# Reading a nanobody interface on an archaeal phosphatase domain

The surface this binder covers is a mostly helical face that mixes acidic and polar side chains with a hydrophobic patch. It belongs to an archaeal protein containing a tyrosine-specific protein phosphatase domain, and the binder is a 117-residue nanobody.

Target sequence: MELPLSTTVKAGNWHLDPAEVVEGSLWYGSAPGYDELVALKARLGSSLAIVDLTHNREEQESCKKLGITYDERTPSIEESYAPIPLSKLKLVAQIVDDNIQSGRKVLLHCTAGLGRSPTFAAAYLVHCGLSLSEAKERVTRDRPVWKGKDAAYAGSLEEFAKIQELTRSTF

Starting nanobody: QVQLQESGGGLVQPGGSLRLSCAASGFTSRINYLRWYRQAPGEEREFVAFIRLIDDSTNYADSVKGRFTISRDNGKNTLYLQMNSLKPEDTAVYFCVASPNVFENSWGQGTQVTVSS

Backbone model:
């Protein structure tokens, strides 16, 4: 078993370690400060990619200076009690998937890592074919708190899961 | 299960070109990505390129951008990798990979590419 990312990345204002939801490939958590970005790059190297749901300009500039991939396609997701549009769940899931399929190691994050980023992590797992219950289990395994803002988000995830079940690709 | 068969490998001089093919059959589930990976002796497998099947968008490792082109032909169920301006560092076994998701990958047997003067 690979060591969790958090065992080697404890710097700055990180209150809880990122949760690994796809082994070796995807973590979600709170916003990294500059020191956390340095530590992440030292651990993960050029394969690190950041999917930032807050669209933080200072973080984007820090990533540029540090040579860390920052996926600019990521939309800004307002922390709210309203349902998340299905198109945004799909877009972020696709962005995460593209990075992982390119061999990158992805940190998906919001501000506190308690509402938006676990929700989008679950949506990604559903996009990959897991049931919603399996996705929720993975998301809460290492970060068990998924704050009560989730009522509208849970409805969005349920609708997203139904639509994903109807989607097929033929090769 | 999905079966993948690579071909087109061989010995080539630096600066030369090769075109790899991957014939795919046996799909019983949704496949979202087709990829090329490579592995040099004593090294880990390295991502080379992908094509996303829903829209044919592509992505490449930095080490091959501008030199390699991934493509596909639905009429033949074939994935291609056009490799130009080959360098000794491109010497590896090249694998075709089909991916329904990040938890499941089907790998071909590989084809050897050797770039040597």
């Amino acid at each position: 078993m690979e060591l969790p990312l958090s065992t080697t990345v404890k710097a700055g204002n990180w209150h809880l370690d990122p949760a690994e939801v796809v082994e070796g490939s995807l973590w979600y958590g709170s916003a990294p400060g500059y020191d956390e970005l340095v530590a992440l790059k030292a651990r993960l190297g050029s394969s690190l990619a950041i999917v930032d749901l807050t669209h933080n300009r200072e973080e984007q500039e820090s990533c540029k200076k540090l040579g860390i991939t920052y996926d600019e396609r990521t939309p800004s997701i307002e922390e709210s009690y309203a349902p998340i549009p299905l198109s945004k769940l799909k877009l972020v899931a696709q962005i995460v998937d593209d990075n992982i399929q390119s061999g990158r190691k992805v940190l998906l994050h919001c501000t506190a890592g308690l509402g938006r980023s676990p929700t989008f992590a679950a949506a990604y797992l559903v996009h990959c074919g897991l049931s919603l219950s399996e996705a929720k289990e993975r998301v809460t395994r290492d970060r068990p708190v998924w704050k009560g803002k989730d009522a509208a988000y849970a409805g969005s995830l349920e609708e997203f899961a139904k639509i994903q079940e109807l989607t097929r690709s033929t090769f | 299960q999905v079966q993948l068969q690579e071909s087109g490998g061989g010995l080539v001089q630096p600066g030369g070109s090769l075109r790899l093919s991957c014939a795919a059959s046996g799909f019983t589930s949704r496949i979202n990505y087709l990829r090329w990976y490579r592995q040099a002796p004593g090294e880990e497998r390295e991502f080379v390129a992908f094509i996303r099947l829903i829209d044919d968008s592509t992505n490449y490792a930095d080490s091959v951008k501008g030199r390699f082109t991934i493509s596909r032909d639905n009429g033949k169920n074939t994935l291609y990798l056009q490799m130009n301006s080959l360098k000794p560092e491109d010497t590896a076994v090249y694998f075709c990979v089909a991916s329904p998701n990040v938890f499941e990958n089907s790998w071909g047997q590989g084809t050897q590419v050797t770039v040597s003067s």

Every structure here, and every gain or loss in binding, is computed rather than measured. Numbering runs sequentially along each chain, without an antibody scheme. Mutations are always in the binder, and each step is made on the running best and compared with it.

## Step 1: Phe27→Ile/Tyr33→Asp/Phe103→Arg

In CDR1, Phe27 touches the target's Phe171, while Tyr33 meets its Asp97 and Gln101. In CDR3, Phe103 rests on the target's Val22, Leu125, Leu130 and Arg138. If we make these three mutations, do we lose affinity?

Prediction: Yes, affinity falls. No reliable bound structure emerges. Plausibly, Asp33 repels the target's Asp97 and Arg103 suits the hydrophobic patch poorly, but the effects cannot be separated.

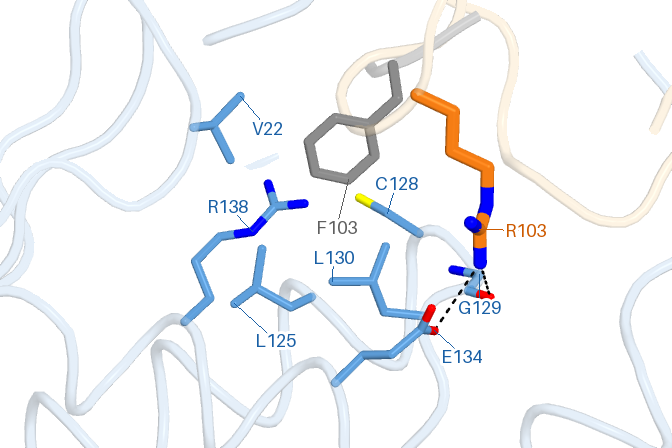
Phe103→Arg near the target's Val22, Leu130 and Arg138, with the old side chain gray, the new orange and target residues blue. Each close-up shows one of several predicted models, with close polar atoms joined by dashes; the text counts only contacts that most of the models share.

## Step 2: Arg35→Gln/Phe50→Gln

Arg35 in CDR1 hydrogen-bonds to the target's Gln101, and Phe50 in CDR2 lies against its Asp98 and Gln101. Suppose both became glutamine. What would happen to binding?

Prediction: It would probably weaken. The binder's placement becomes uncertain. Glutamine offers neither arginine's reach nor a flat ring, so the hold on the target's Gln101 may loosen.

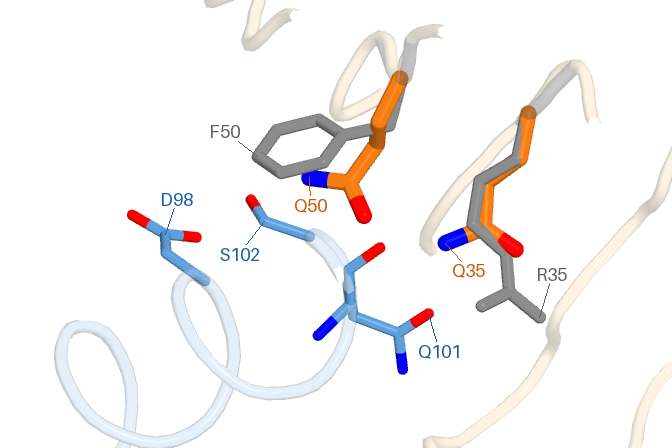
Arg35→Gln/Phe50→Gln, overlaid on the earlier pose, with the target's Asp98, Gln101 and Ser102.

## Step 3: Ser29→Gln/Phe50→Thr/Asn59→Gln

Ser29 in CDR1 has no lasting contact, Phe50 covers the target's Asp98 and Gln101, and Asn59 in CDR2 hydrogen-bonds to its Ser102. Do these mutations strengthen the binder's hold?

Prediction: No, binding gets weaker. No convincing complex forms. Losing the Phe50 ring is a suspect again, though the longer amide at 59 could also matter.

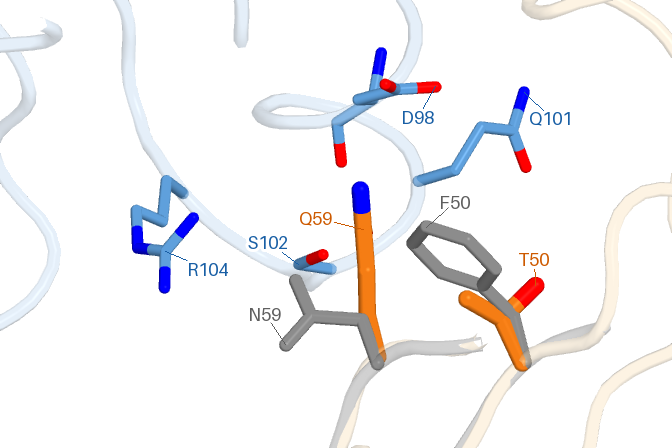
Phe50→Thr/Asn59→Gln, overlaid on the earlier pose, with the target's Asp98, Gln101 and Ser102.

## Step 4: Arg52→Pro

Arg52 in CDR2 forms a salt bridge with the target's Asp98. Does proline here make a better binder?

Prediction: No, a worse one. The binding mode is left unresolved. Proline removes the positive charge and constrains the backbone, and either could be responsible.

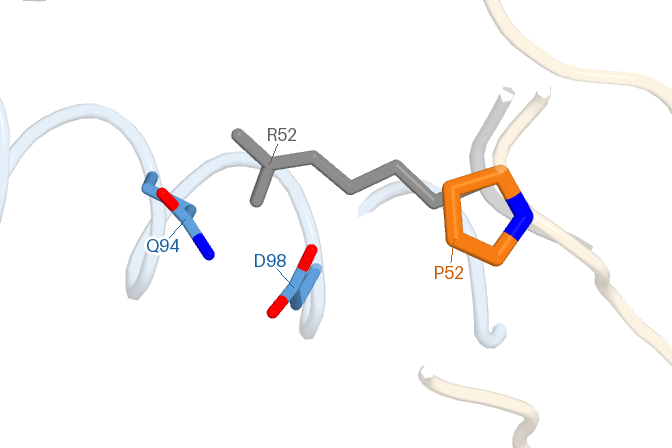
Arg52→Pro, overlaid on the earlier pose, with the target's Gln94 and Asp98.

## Step 5: Arg30→Leu/Arg52→Tyr

Arg30 in CDR1 leans on the target's Arg168 and Ser169, and Arg52 pairs with its Asp98. Is this variant going to bind worse?

Prediction: Yes, worse. It finds no dependable position on the target. Tyrosine cannot form the salt bridge, a likely cost, although Leu30 may contribute.

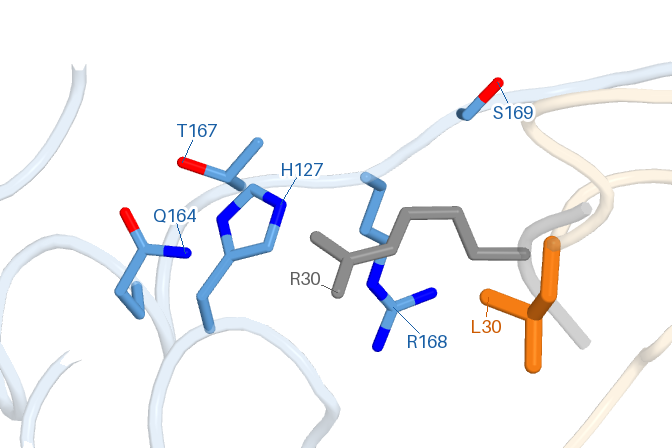
Arg30→Leu, overlaid on the earlier pose, with the target's His127, Arg168 and Ser169.

## Step 6: Asn32→Lys

Asn32 in CDR1 only grazes the target's Ser169. Say we are deciding whether to order the lysine variant. Does it bind better or worse than the running best?

Prediction: Better; binding improves. Lys32 brushes the target's His127. The binder's Tyr33 trades its hydrogen bond to the target's Asp97 for one to Gln94, and the binder's Arg30 leaves the target's Arg168. The gain may come from this resettling of the loop. We carry Lys32 forward.

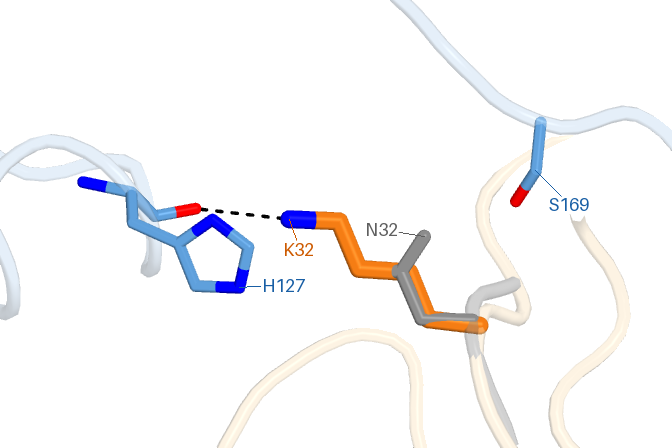
Asn32→Lys with the target's His127 and Ser169.

## Step 7: Leu53→Asp

Leu53 in CDR2 began against the target's Phe171, but has no persistent contact in the running best. If we make it aspartate, do we lose affinity?

Prediction: Yes, affinity falls sharply. No trustworthy complex remains. Lost contacts do not explain this; perhaps leucine supports the loop, or a charge is unwelcome near the target's Phe171.

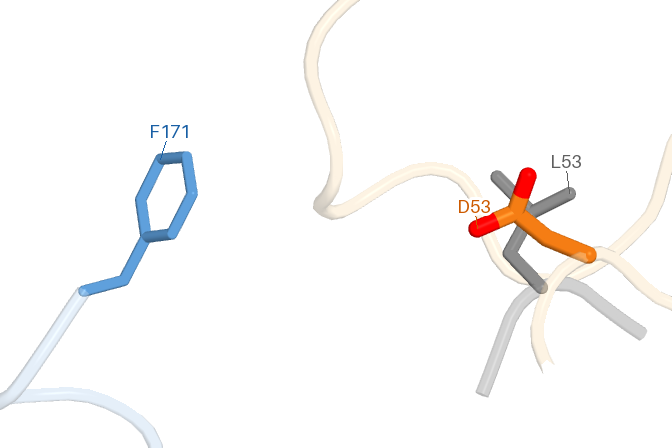
Leu53→Asp with the target's Phe171.

## Step 8: Pro100→Phe

Pro100 in CDR3 makes no regular contact with the target. Suppose phenylalanine were introduced. What would happen to binding?

Prediction: It would likely improve. Phe100 also stays off the target, but its neighbor Ser99 gains a hydrogen bond to the target's Gln101. Removing proline may let the loop settle more favorably. Phe100 joins the running best.

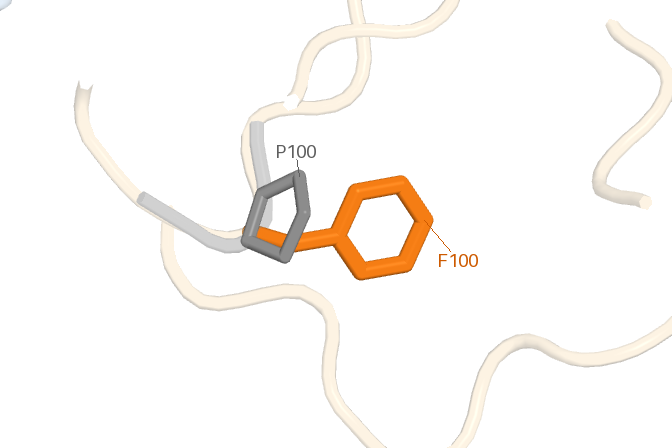
Pro100→Phe, with no target residue near enough to draw.

## Step 9: Tyr33→Phe/Arg52→Ile/Asn101→Glu

Tyr33 now hydrogen-bonds to the target's Gln94, Asp97 and Asp98. Arg52 pairs with that same Asp98, and Asn101 in CDR3 bonds to the backbone of the target's Cys128. Do these mutations strengthen the hold?

Prediction: No, binding gets much weaker. The docking becomes uncertain. A hydroxyl, a positive charge and an amide disappear together, probably stripping away several polar anchors.

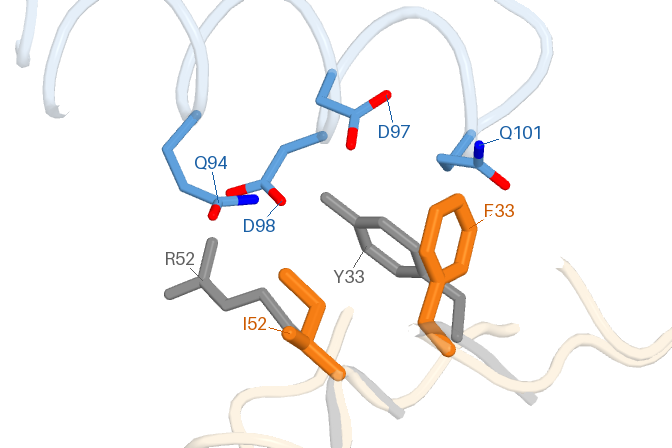
Tyr33→Phe/Arg52→Ile, overlaid on the earlier pose, with the target's Gln94, Asp97 and Asp98.

## Step 10: Ser57→Gly/Glu104→Arg/Asn105→Gln

Ser57 in CDR2 and Glu104 and Asn105 in CDR3 all lack stable target contacts. Does changing them make a better binder?

Prediction: Yes, it does. The new residues stay clear of the target too, so contacts offer no explanation. Loop shape or overall charge might be involved. All three are kept.

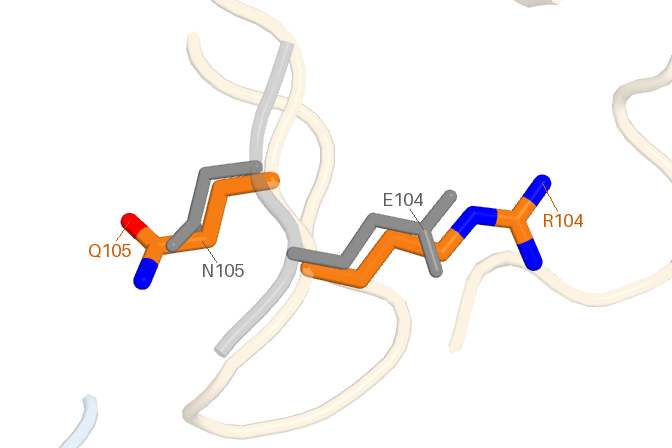
Glu104→Arg/Asn105→Gln, with no target residue near enough to draw.

## Step 11: Arg30→Gly/Ile54→Asn

Arg30 now touches the target's last residue, Phe171, and hydrogen-bonds to its backbone. Ile54 in CDR2 has no steady partner. Is this variant going to bind worse?

Prediction: No, better. Gly30 only skims the target's Phe171, while Asn54 adds a hydrogen bond to its Gln94. That bond may outweigh a grip on the chain's end, though neither mutation is tried alone. Both go forward.

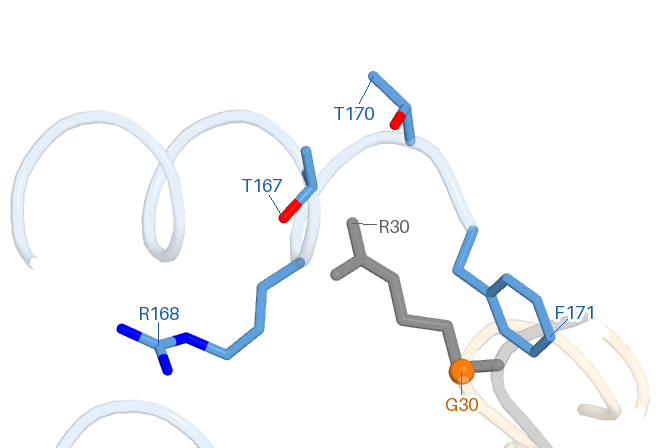
Arg30→Gly with the target's Arg168, Thr170 and Phe171.

## Step 12: Arg52→Ile/Val102→Met

Arg52 bridges to the target's Asp98 and touches its Gln94, despite lying near its positively charged Arg73. Val102 in CDR3 nestles among the target's Val22, Ile100 and Cys128. Before we order this variant, does it bind better or worse than the running best?

Prediction: Worse; binding drops steeply. No credible bound arrangement appears. The salt bridge is forfeited, and methionine may be too long for valine's niche.

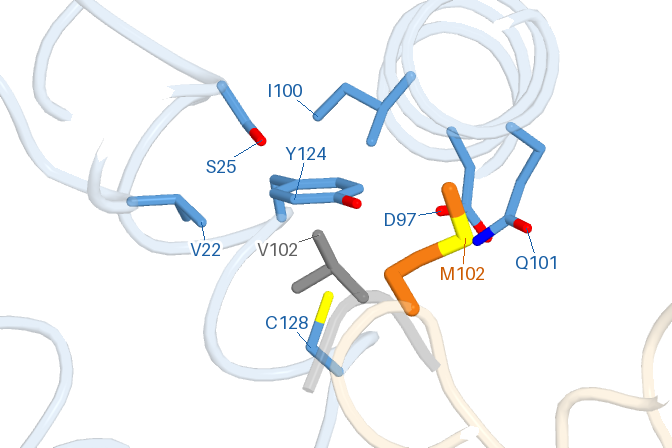
Val102→Met, overlaid on the earlier pose, with the target's Val22, Ile100 and Cys128.

## Step 13: Tyr33→Arg/Leu53→Trp

Tyr33 lies across the target's Asp97, Asp98 and Gln101, hydrogen-bonding to Asp98. Leu53 is back against the target's Phe171. If we make both mutations, do we lose affinity?

Prediction: Yes, a great deal. Arg33 does form salt bridges with both aspartates, but Trp53 loses the target's Phe171, and the binder's Val102 slips off the target's Ile100. Added charge pairs apparently cannot make up for the altered fit.

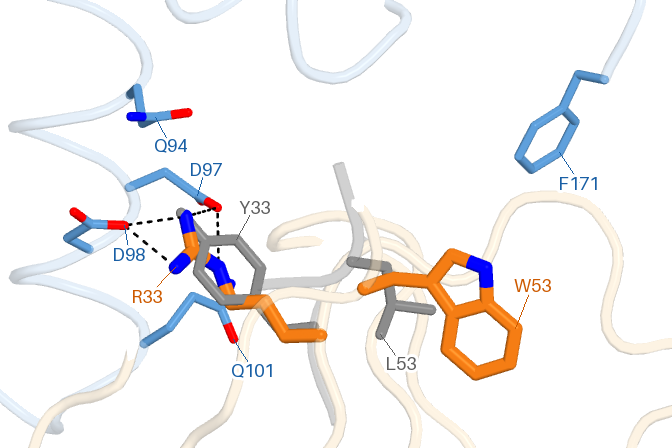
Tyr33→Arg/Leu53→Trp with the target's Asp97, Asp98, Gln101 and Phe171.

## Step 14: Tyr33→Glu/Arg52→Met/Asn101→Ser

Tyr33 and Arg52 both engage the target's Asp98, and Asn101 holds its Cys128 backbone. Suppose these three mutations were introduced. What would happen to binding?

Prediction: It would probably weaken greatly. The binder cannot be placed with confidence. Adding an acid and removing a base opposite two target aspartates likely turns attraction into repulsion, and serine may fall short of its partner.

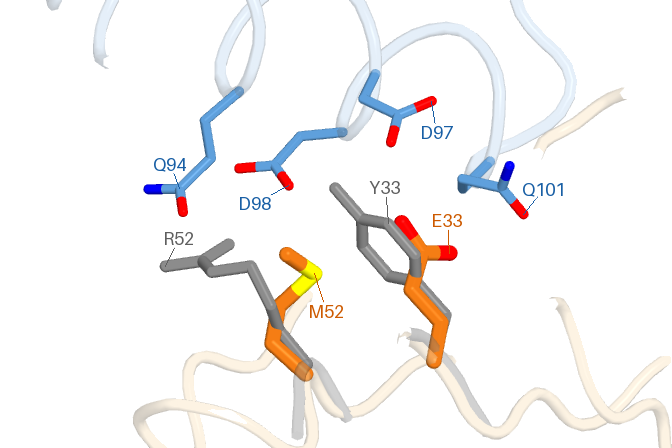
Tyr33→Glu/Arg52→Met, overlaid on the earlier pose, with the target's Asp97 and Asp98.

## Step 15: Tyr33→Phe/Val102→Pro/Phe103→Tyr

Tyr33 bonds to the target's Asp98. Val102 touches the target's Val22, Ile100 and Cys128, and Phe103 its Val22, Cys128, Leu130 and Arg138. Do these mutations strengthen the hold?

Prediction: No, binding gets far weaker. Phe33 keeps the packing without the hydrogen bonds. Pro102 exchanges the target's Val22 for Tyr124, and Tyr103 bonds to its Arg138 but leaves Cys128 and Leu130. The binder's Lys32 gains a bond to the target's His127. The new bonds seemingly cannot repay the lost hydroxyl and disturbed hydrophobic packing.

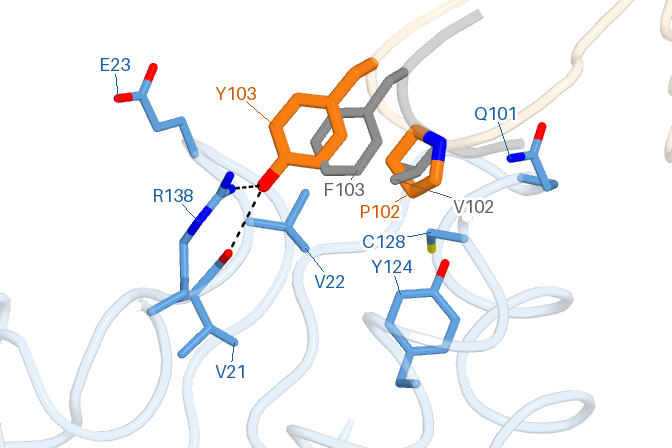
Val102→Pro/Phe103→Tyr with the target's Val22, Tyr124, Cys128 and Arg138.

## Step 16: Tyr33→Asn/Asn59→Tyr

Tyr33 spans the target's Asp97, Asp98 and Gln101, while Asn59 bonds to its Ser102. Does swapping the two side chains make a better binder?

Prediction: No, a much worse one. No well-defined complex results. Asparagine probably cannot cover what the ring did, and tyrosine may be too bulky at 59.

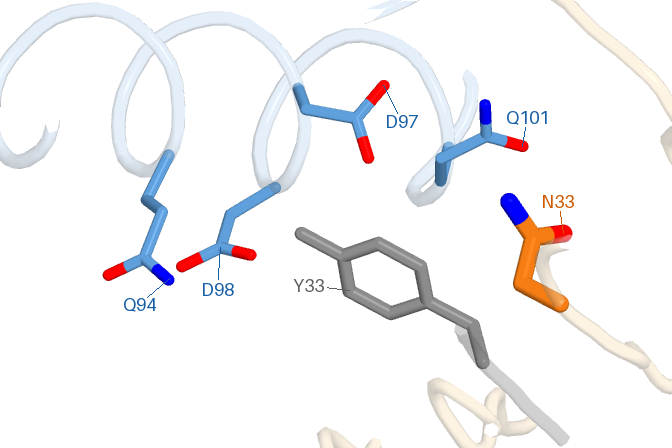
Tyr33→Asn with the target's Asp97, Asp98 and Gln101.

## Step 17: Gly30→Leu/Arg35→His/Ser99→Thr

Gly30 lightly touches the target's Phe171. Arg35 hydrogen-bonds to both the side chain and backbone of the target's Gln101, and Ser99 bonds to it too. Is this variant going to bind worse?

Prediction: Yes, worse. His35 keeps only the backbone bond, Thr99 makes slight contact and Leu30 nothing lasting. The binder's Lys32 and Tyr33 gain hydrogen bonds, while Tyr33 and Val102 lose some packing. The thinner network around the target's Gln101 is a plausible cause.

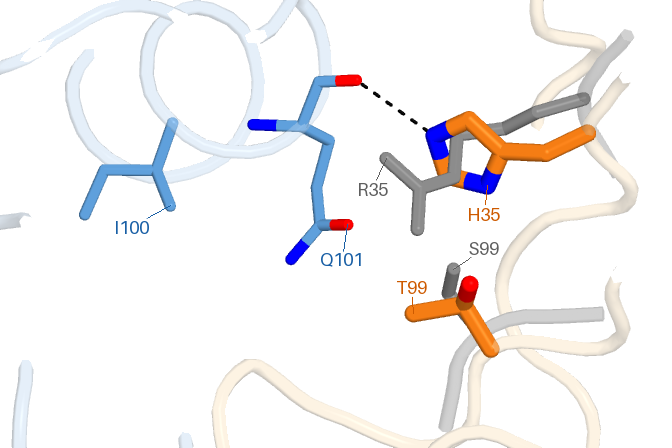
Arg35→His/Ser99→Thr with the target's Ile100 and Gln101.

## Step 18: Ser29→Leu/Ile31→Val/Ser99→Trp

Ser29 and Ile31 in CDR1 just reach the target's Phe171, and Ser99 bonds to its Gln101. Were we to order this variant, would it bind better or worse than the running best?

Prediction: Worse; binding drops substantially. Leu29 and Val31 lose touch with the target, and Trp99 presses on its Asp97 and Gln101 without the hydrogen bond. The binder's Arg35 loses its backbone bond, and Val102 shifts from the target's Cys128 to Tyr124. Tryptophan's bulk may be displacing its neighbors.

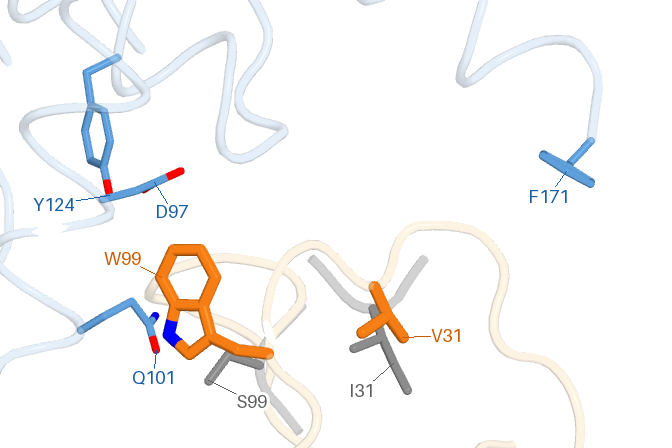
Ile31→Val/Ser99→Trp with the target's Asp97, Gln101 and Phe171.

## What this target wants

The best design overall comes from step 11 and carries Arg30→Gly/Asn32→Lys/Ile54→Asn/Ser57→Gly/Pro100→Phe/Glu104→Arg/Asn105→Gln. It is predicted to bind far better than the start, through a confidently modelled interface.

Final nanobody: QVQLQESGGGLVQPGGSLRLSCAASGFTSGIKYLRWYRQAPGEEREFVAFIRLNDDGTNYADSVKGRFTISRDNGKNTLYLQMNSLKPEDTAVYFCVASFNVFRQSWGQGTQVTVSS

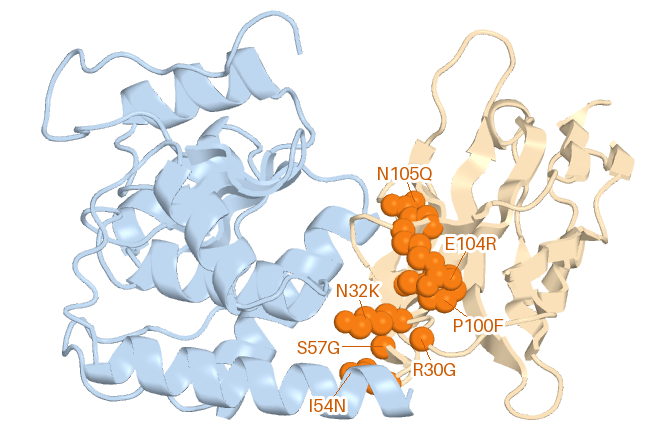
The final complex, with the target pale blue, the binder pale orange and side chains that differ from the start as orange spheres.

Along the target's helix from Gln94 to Ser102, the predictions favor aromatic rings supported by hydrogen bonds. Its Asp98 takes a hydroxyl from the binder's Tyr33 and a positive charge from Arg52. Its Gln101 is surrounded by the binder's long Arg35, small Ser99 and the rings of Tyr33, Phe47 and Phe50. The binder's short amides Asn54 and Asn59 reach the target's Gln94 and Ser102.

On the patch around the target's Val22, Cys128 and Leu130, they favor a compact hydrophobic Val102 and a nonpolar ring at Phe103, with the binder's Asn101 bonding to the backbone alongside. The binder's Lys32 reaches the backbone of the target's His127, and Leu53 meets its Phe171.

The predictions argue against acids facing the target's aspartates, removing the binder's Arg52 or Tyr33, charge or bulk at 53, and larger residues at 99. Most of these warnings rest on combined mutations, so individual blame is uncertain. Every predicted gain comes from altering the margins or residues outside the interface while leaving the central side chains in place.